User: The target is an ImmA/IrrE family metallo-endopeptidase from Corynebacterium.

Target sequence: MTKSLHDLATLHHIHITWHTGGPKGAWLPSTRQISLRADMSDTQTLCTLAHELGHALQRHHACSDGKQERQADKWAANTLITIDEYAQAELLHDGHPGAIADELGVTRHLVEAWQSIYENQLTLRKAA

Starting binder: MSEKEETKKELKSAMKNAVEQYLILTDTLNKYKNGEVDEEDVIEAIDQFIIASELAIVIAIRYKKILEEEKKKQ

Predicted complex (target, then binder):
Amino acid sequence: MTKSLHDLATLHHIHITWHTGGPKGAWLPSTRQISLRADMSDTQTLCTLAHELGHALQRHHACSDGKQERQADKWAANTLITIDEYAQAELLHDGHPGAIADELGVTRHLVEAWQSIYENQLTLRKAA
Amino acid sequence: MSEKEETKKELKSAMKNAVEQYLILTDTLNKYKNGEVDEEDVIEAIDQFIIASELAIVIAIRYKKILEEEKKKQ
Repeated sequence: MTKSLHDLATLHHIHITWHTGGPKGAWLPSTRQISLRADMSDTQTLCTLAHELGHALQRHHACSDGKQERQADKWAANTLITIDEYAQAELLHDGHPGAIADELGVTRHLVEAWQSIYENQLTLRKAA
Repeated sequence: MSEKEETKKELKSAMKNAVEQYLILTDTLNKYKNGEVDEEDVIEAIDQFIIASELAIVIAIRYKKILEEEKKKQ
């Protein structure tokens, strides 16, 4: 997935850079850059990149608000968590976000975002 | 899992997400016509659909390249 997110950034002329210290990631609209902190795990880097790309592709401000944060998480969750894989992990772990996150290779935060933002999508898939 | 198999799995997943965003957009457009949601909701649904579709296209291009390189080696 990481290669695919880099290719998507390239399609939109978004430059990915690295920094030390400070926030995990930042979307910098004035220079069309995403900056990622270098000291993160592969899982944290993937989820942070997806989140910042959610800001960039939806043209969010540098200082995003709560709505823009939810929109970025919504895109990252939809991109990194498939409904089919989530449904299997949910049955196995009784909806526990930490265990689901480990199985799916994403952060717990992103699983919690998926659960809260997309319950309607889960209802649609299960209601058939 | 090989790069070919991983890319195919990614493509199937991205296509499923694009279809889901298409269905959400269709529903949102119907609700907008009926006065149940506003322009902001439609714009968000359009953005989600566009971005999901672009990711699927990017992965499809990479998968096509993998198949073309395999074909050249045969």

All structures and binding changes discussed here are computed predictions, not experimental observations.

What do the binder edits E44D and I51F do?

Advisor: Binder Glu44 starts in a salt bridge with target Lys74, and Ile51 rests against target Leu57 and Trp75. With both edits, predicted affinity is much higher. Asp44 keeps the bridge, while Phe51 also reaches target His12 and Gln58. The ring probably fills this partly hydrophobic site better, though neither edit is tested alone. This variant becomes the parent sequence.

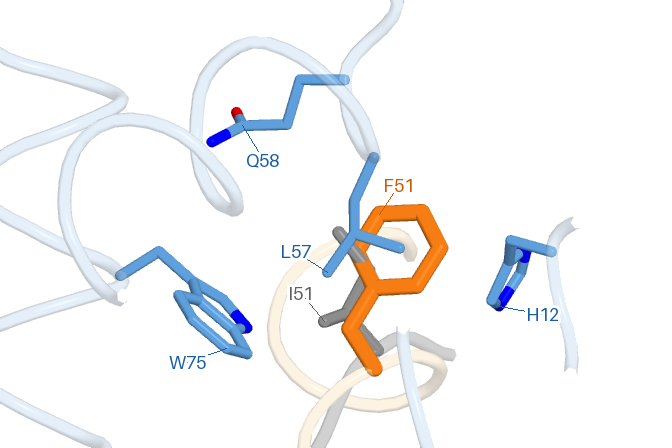
I51F beside target His12, Leu57, Gln58 and Trp75, with the old side chain gray, the new one orange and target residues blue. Each close-up shows one of several predicted models, with close polar atoms joined by dashes; the text goes by what most predictions agree on, which may be fewer bonds.

User: What about E10Y, Q48M and V58L?

Advisor: Binder Glu10 hydrogen-bonds to target Ser4 and the Met1 backbone, Gln48 lies against target Lys74 and Trp75, and Val58 meets target Asp7. The combination is computed to be unfavorable. Tyr10 touches Met1 without either hydrogen bond, Met48 shifts to target Gln58, and Leu58 adds target Leu8. Salt bridges to target Lys67 and Lys74 also disappear, so lost polar contacts may be the cost.

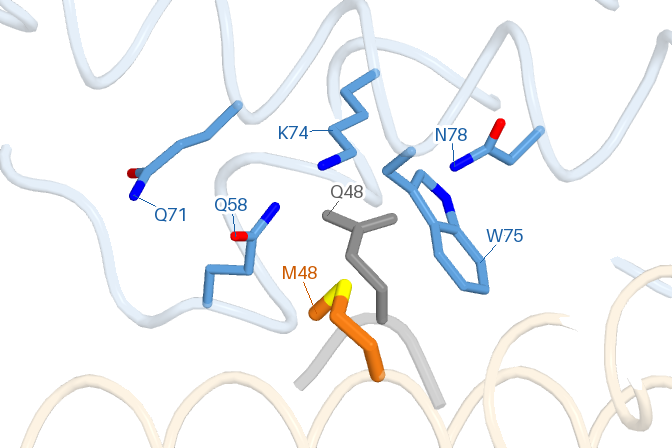
Q48M with target Gln58, Lys74 and Trp75.

User: And Q48M with I46L and D47N?

Advisor: Of these binder residues, only Gln48 has steady partners, target Lys74 and Trp75. Predicted affinity is higher, and all three edits enter the parent sequence. Met48 keeps both partners, Asn47 grazes target Gln58, and Leu46 makes no lasting contact. Methionine may suit the tryptophan ring and lysine's carbon chain, but the contacts change too little to settle the cause.

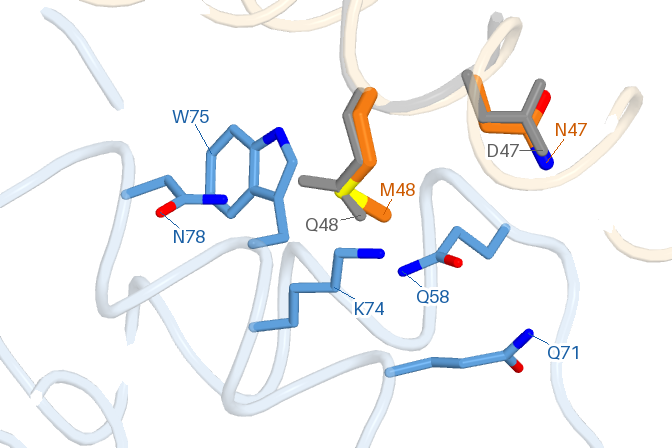
Q48M and D47N near target Gln58, Lys74 and Trp75.

User: How do S13K, D44F and A52N fare?

Advisor: Binder Ser13 and Ala52 only brush target Thr82 and Trp75, respectively, while Asp44 pairs with target Lys74. This variant has lower predicted affinity. Yet Lys13 bonds to target Glu85 and the Leu80 backbone, Phe44 lies against target Gln58, Gln71 and Lys74, and Asn52 hydrogen-bonds to target Thr79. Salt bridges to target Lys3 and Arg125 vanish, but this variant alone cannot identify the cause.

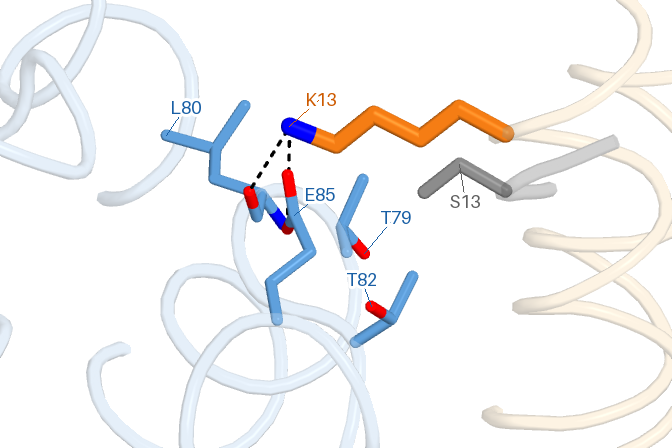
S13K among target Leu80, Thr82 and Glu85.

User: What if only S13K and D44F are made?

Advisor: Again, binder Ser13 starts near target Thr82, and Asp44 bridges to target Lys74. Predicted affinity is essentially unchanged, so the parent sequence stays. Lys13 and Phe44 make the contacts just described, and the same bridges vanish. The comparison points to A52N as the previous liability, perhaps because its amide sheds water at a cost one hydrogen bond cannot repay.

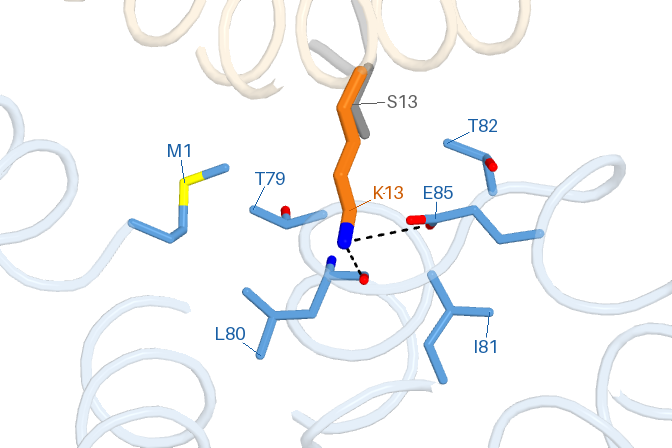
S13K with target Met1, Leu80, Thr82 and Glu85.

User: What happens with E10I, S13T and L23Y?

Advisor: Binder Glu10 bonds to target Met1 and Ser4, Ser13 skims target Thr82, and Leu23 has no steady partner. These edits are computed to be unfavorable together. Ile10 touches Met1, Thr13 settles against Thr82, and Tyr23 finds no partner. Isoleucine cannot replace glutamate's hydrogen bonds, and binder Arg62 also loses its bond to Ser4, which may help explain the decline.

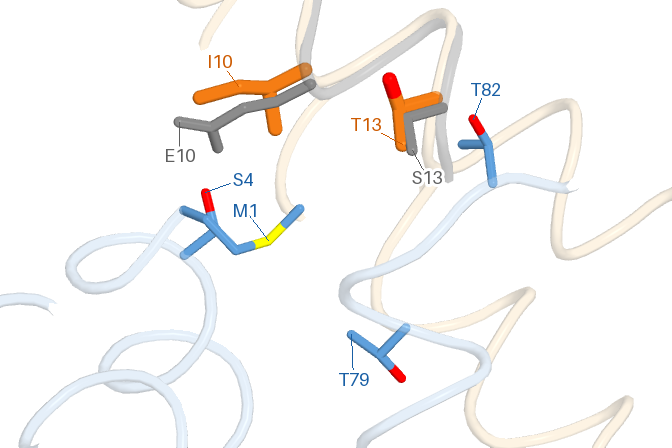
E10I and S13T near target Met1, Ser4 and Thr82.

User: How about M48T, F51Y and A52M?

Advisor: Binder Met48 covers target Lys74 and Trp75, Phe51 contacts target His12, Leu57 and Trp75, and Ala52 just reaches that tryptophan. Predicted affinity comes out lower. Tyr51 adds a hydrogen bond to the Leu57 backbone and Met52 meets target Asn78 and Thr79, but Thr48 makes only glancing contact. Lost packing at 48 or crowding at 52 could outweigh the additions.

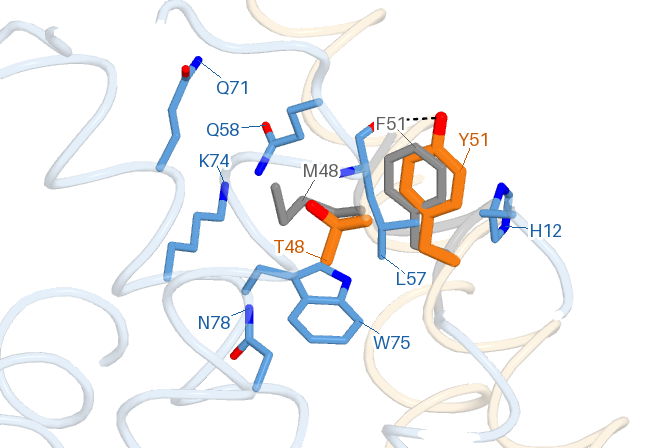
F51Y and M48T with target His12, Leu57, Lys74 and Trp75.

User: What do E10F and L55A give?

Advisor: Binder Glu10 bonds to target Met1 and Ser4, and Leu55 nestles against target Ser4, Leu5 and Leu8. Predicted affinity is far lower. The binder cannot be placed reliably, so its new contacts are unknown. Removing hydrogen bonds and hydrophobic bulk together plausibly undermines its hold on the target's N-terminal region.

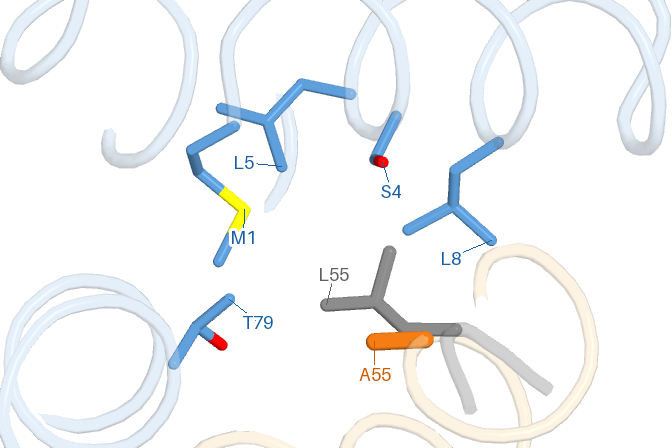
L55A with target Ser4, Leu5 and Leu8.

User: And E40D, D44R and L55M?

Advisor: Binder Glu40 and Asp44 pair with target Lys67 and Lys74, while Leu55 sits on the target's first helix. The set is computed to be strongly unfavorable. Met55 adds target Met1 and Thr79, but Asp40 loses contact and Arg44 merely grazes target Gln71. The shorter acid probably cannot reach its lysine, and arginine brings positive charge toward an already positive patch.

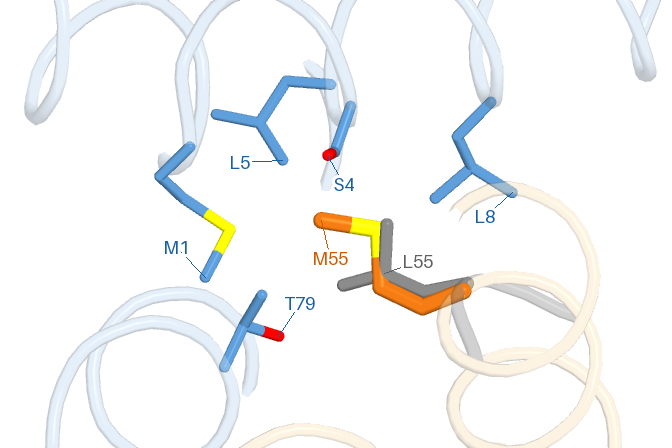
L55M among target Met1, Ser4, Leu5, Leu8 and Thr79.

User: What follows from E3D, E40I and D44L?

Advisor: The three binder acids form salt bridges with target Lys3, Lys67 and Lys74, respectively. The variant's predicted affinity is much lower. Asp3 and Ile40 have no stable partners, and Leu44 only skims target Gln58 and Gln71. Giving up the bridges with almost no packing in return is the likely reason.

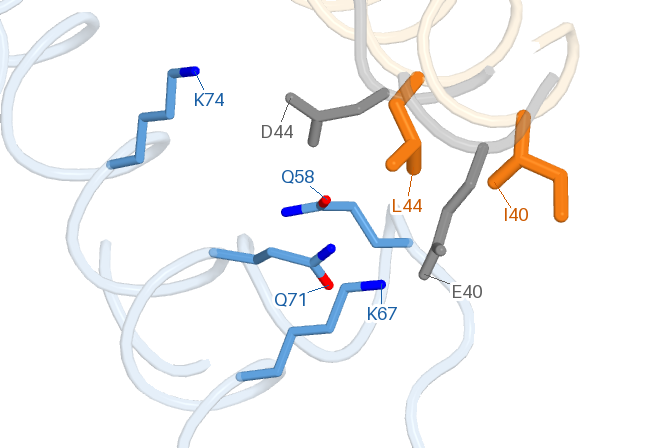
D44L and E40I near target Gln58, Lys67, Gln71 and Lys74.

User: Suppose S13K and D44F come with E20L?

Advisor: Binder Ser13 lightly touches target Thr82, while Asp44 and Glu20 pair with target Lys74 and Arg125. This combination is computed to be favorable and becomes the parent sequence. Lys13 bonds to target Glu85 and the Leu80 backbone, Phe44 covers target Gln58, Gln71 and Lys74, and Leu20 lies against Arg125. Since S13K with D44F is neutral, E20L makes the difference in this background, possibly through nonpolar contact with arginine's carbon chain.

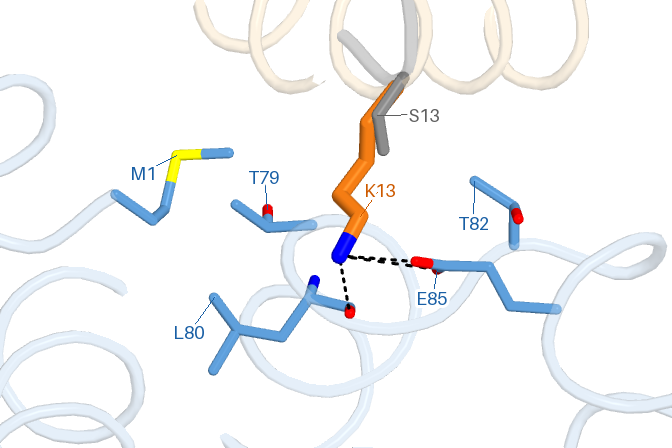
S13K beside target Met1, Leu80, Thr82 and Glu85.

User: What about Q21N and I59V?

Advisor: Binder Gln21 hardly reaches target Asn78, and Ile59 rests on target Ser4. Predicted affinity is sharply lower. Asn21 remains marginal, Val59 nearly loses Ser4, and binder Glu10 loses its bond to the target Met1 backbone. Packing there may loosen, but these modest changes do not fully explain so large a drop.

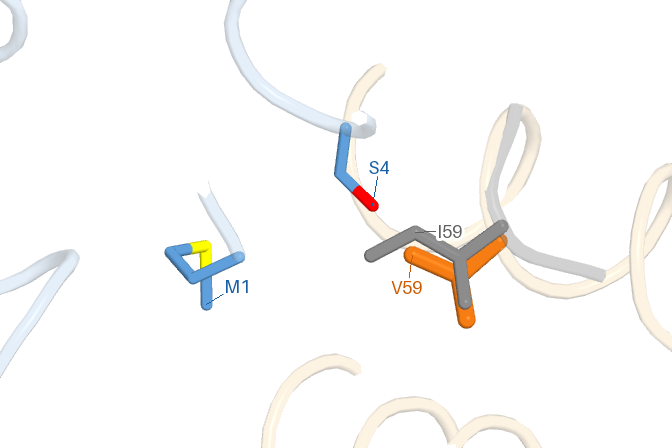
I59V with target Met1 and Ser4.

User: How do E10Q, K16R and F44D compare with the parent sequence?

Advisor: Binder Glu10 bonds to target Met1 and Ser4, Lys16 contacts target Thr82 and Asp84, and Phe44 spans target Gln58, Gln71 and Lys74. The edits give lower predicted affinity. Gln10 loses the Met1 backbone bond, Arg16 keeps the Asp84 bridge but leaves Thr82, and Asp44 bonds to Gln71 without regaining its Lys74 bridge. Several small losses may add up.

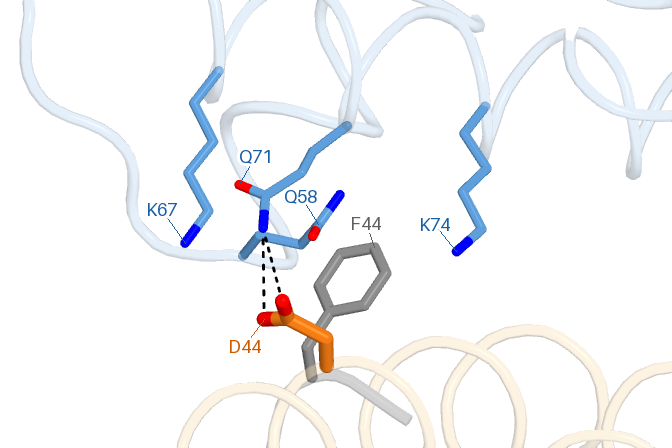
F44D near target Gln58, Gln71 and Lys74.

User: And K13D, L20G and M48S?

Advisor: Binder Lys13 bridges to target Glu85, Leu20 leans on target Arg125, and Met48 covers target Lys74 and Trp75. Together the edits are computed to be highly unfavorable. Asp13 puts a negative charge beside Glu85, Gly20 scarcely meets Arg125, and Ser48 has no steady contact. Repulsion and lost packing probably both contribute, and glycine may weaken the binder's first helix.

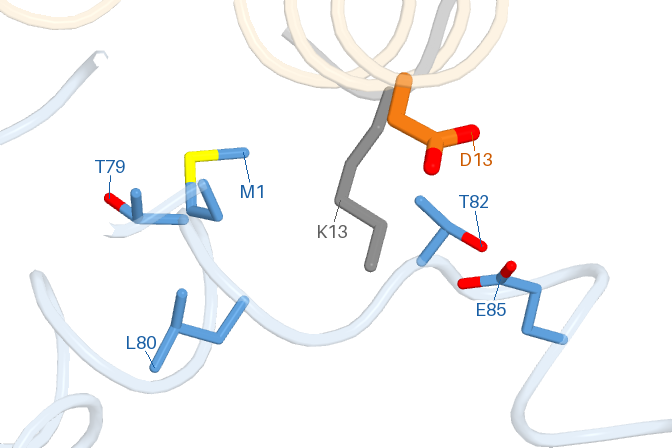
K13D with target Leu80, Thr82 and Glu85.

User: What is the effect of L20W, Q21N and A52S?

Advisor: Binder Leu20 contacts target Arg125, while Gln21 and Ala52 brush target Asn78 and Trp75. Here predicted affinity is lower. Trp20 moves to target Ile83, Asn21 hydrogen-bonds to Asn78, and Ser52 has no lasting partner. Binder Lys13, Lys16 and Phe44 each lose a packing contact, suggesting that the edits disturb the wider fit.

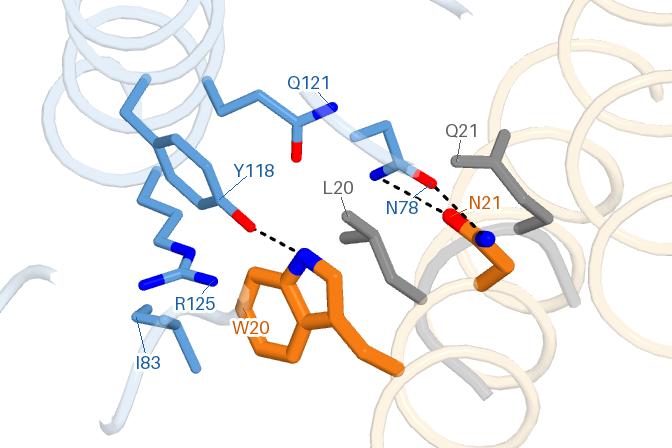
L20W and Q21N among target Asn78, Ile83 and Arg125.

User: How does a variant with L23I, F51I and E54Q do?

Advisor: Binder Leu23 grazes target Leu124 and Ala128, Phe51 meets target His12, Leu57 and Trp75, and Glu54 touches target Leu11 and bonds to His12. The change is computed to be unfavorable. Ile23 loses its faint contacts, Gln54 keeps both partners, and Ile51 no longer reaches His12. That fits a preference for phenylalanine at 51, without isolating it.

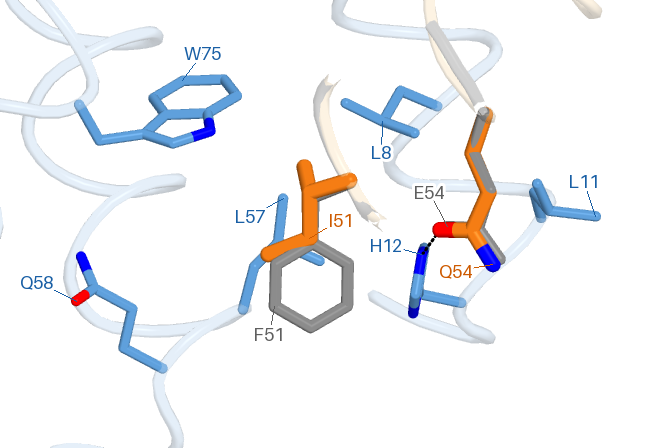
F51I and E54Q near target Leu11, His12, Leu57 and Trp75.

User: What about E10T, L20G and F44I?

Advisor: Binder Glu10 bonds to target Met1 and Ser4, Leu20 rests on target Arg125, and Phe44 covers target Gln58, Gln71 and Lys74. Predicted affinity ends up much lower. Thr10 touches Met1 without hydrogen bonds, Gly20 loses contact, and Ile44 only brushes Gln71. Thinning three separate parts of the interface likely accounts for the size of the loss.

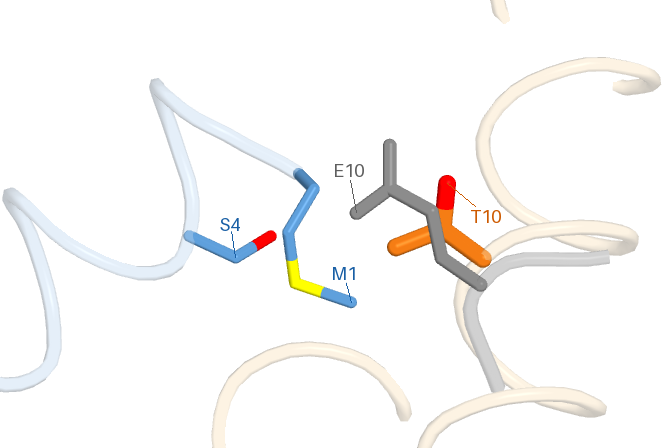
E10T beside target Met1 and Ser4.

User: Which design is best overall, and what does this target want from a binder?

Advisor: The best carries S13K, E20L, E44F, I46L, D47N, Q48M and I51F relative to the start. Its predicted affinity is much higher than the starting binder's, and its interface is modelled with confidence.

Final binder: MSEKEETKKELKKAMKNAVLQYLILTDTLNKYKNGEVDEEDVIFALNMFIFASELAIVIAIRYKKILEEEKKKQ

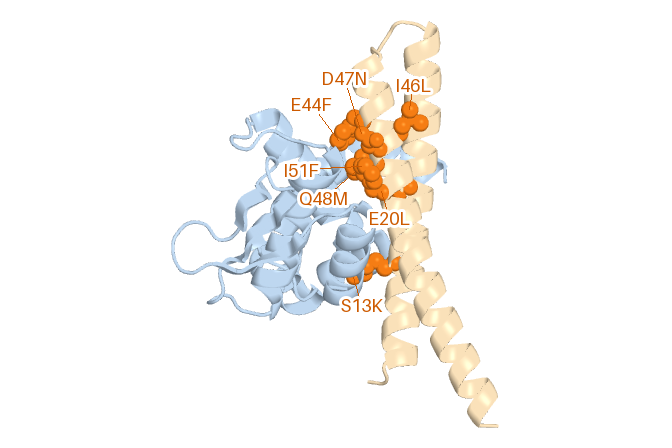
The final complex, with the target pale blue, the binder pale orange and side chains that differ from the start as orange spheres.

On the binder's second helix, the predictions favor sizeable hydrophobic side chains: Met48 and Phe51 around target Trp75, and Leu55 and Ile59 against the target's first helix. Position 44 accepts either an acid that pairs with target Lys74 or a phenylalanine that lies against it. Polar contacts flank these, from binder Glu40 to target Lys67, Glu54 to target His12, and Arg62 to target Ser4 and Asp7.

On the binder's first helix, they favor Glu10 for hydrogen bonds to target Met1 and Ser4, and leucine at 20 against target Arg125. Binder Lys13 and Lys16 complement target Glu85 and Asp84.

Most edits come in groups, so single-position preferences remain inferences. Still, the predictions argue against replacing binder Glu10, placing an acid at 13 or glycine at 20, enlarging Ala52, shortening residues 40, 48, 55 or 59, and putting arginine, leucine or isoleucine at 44.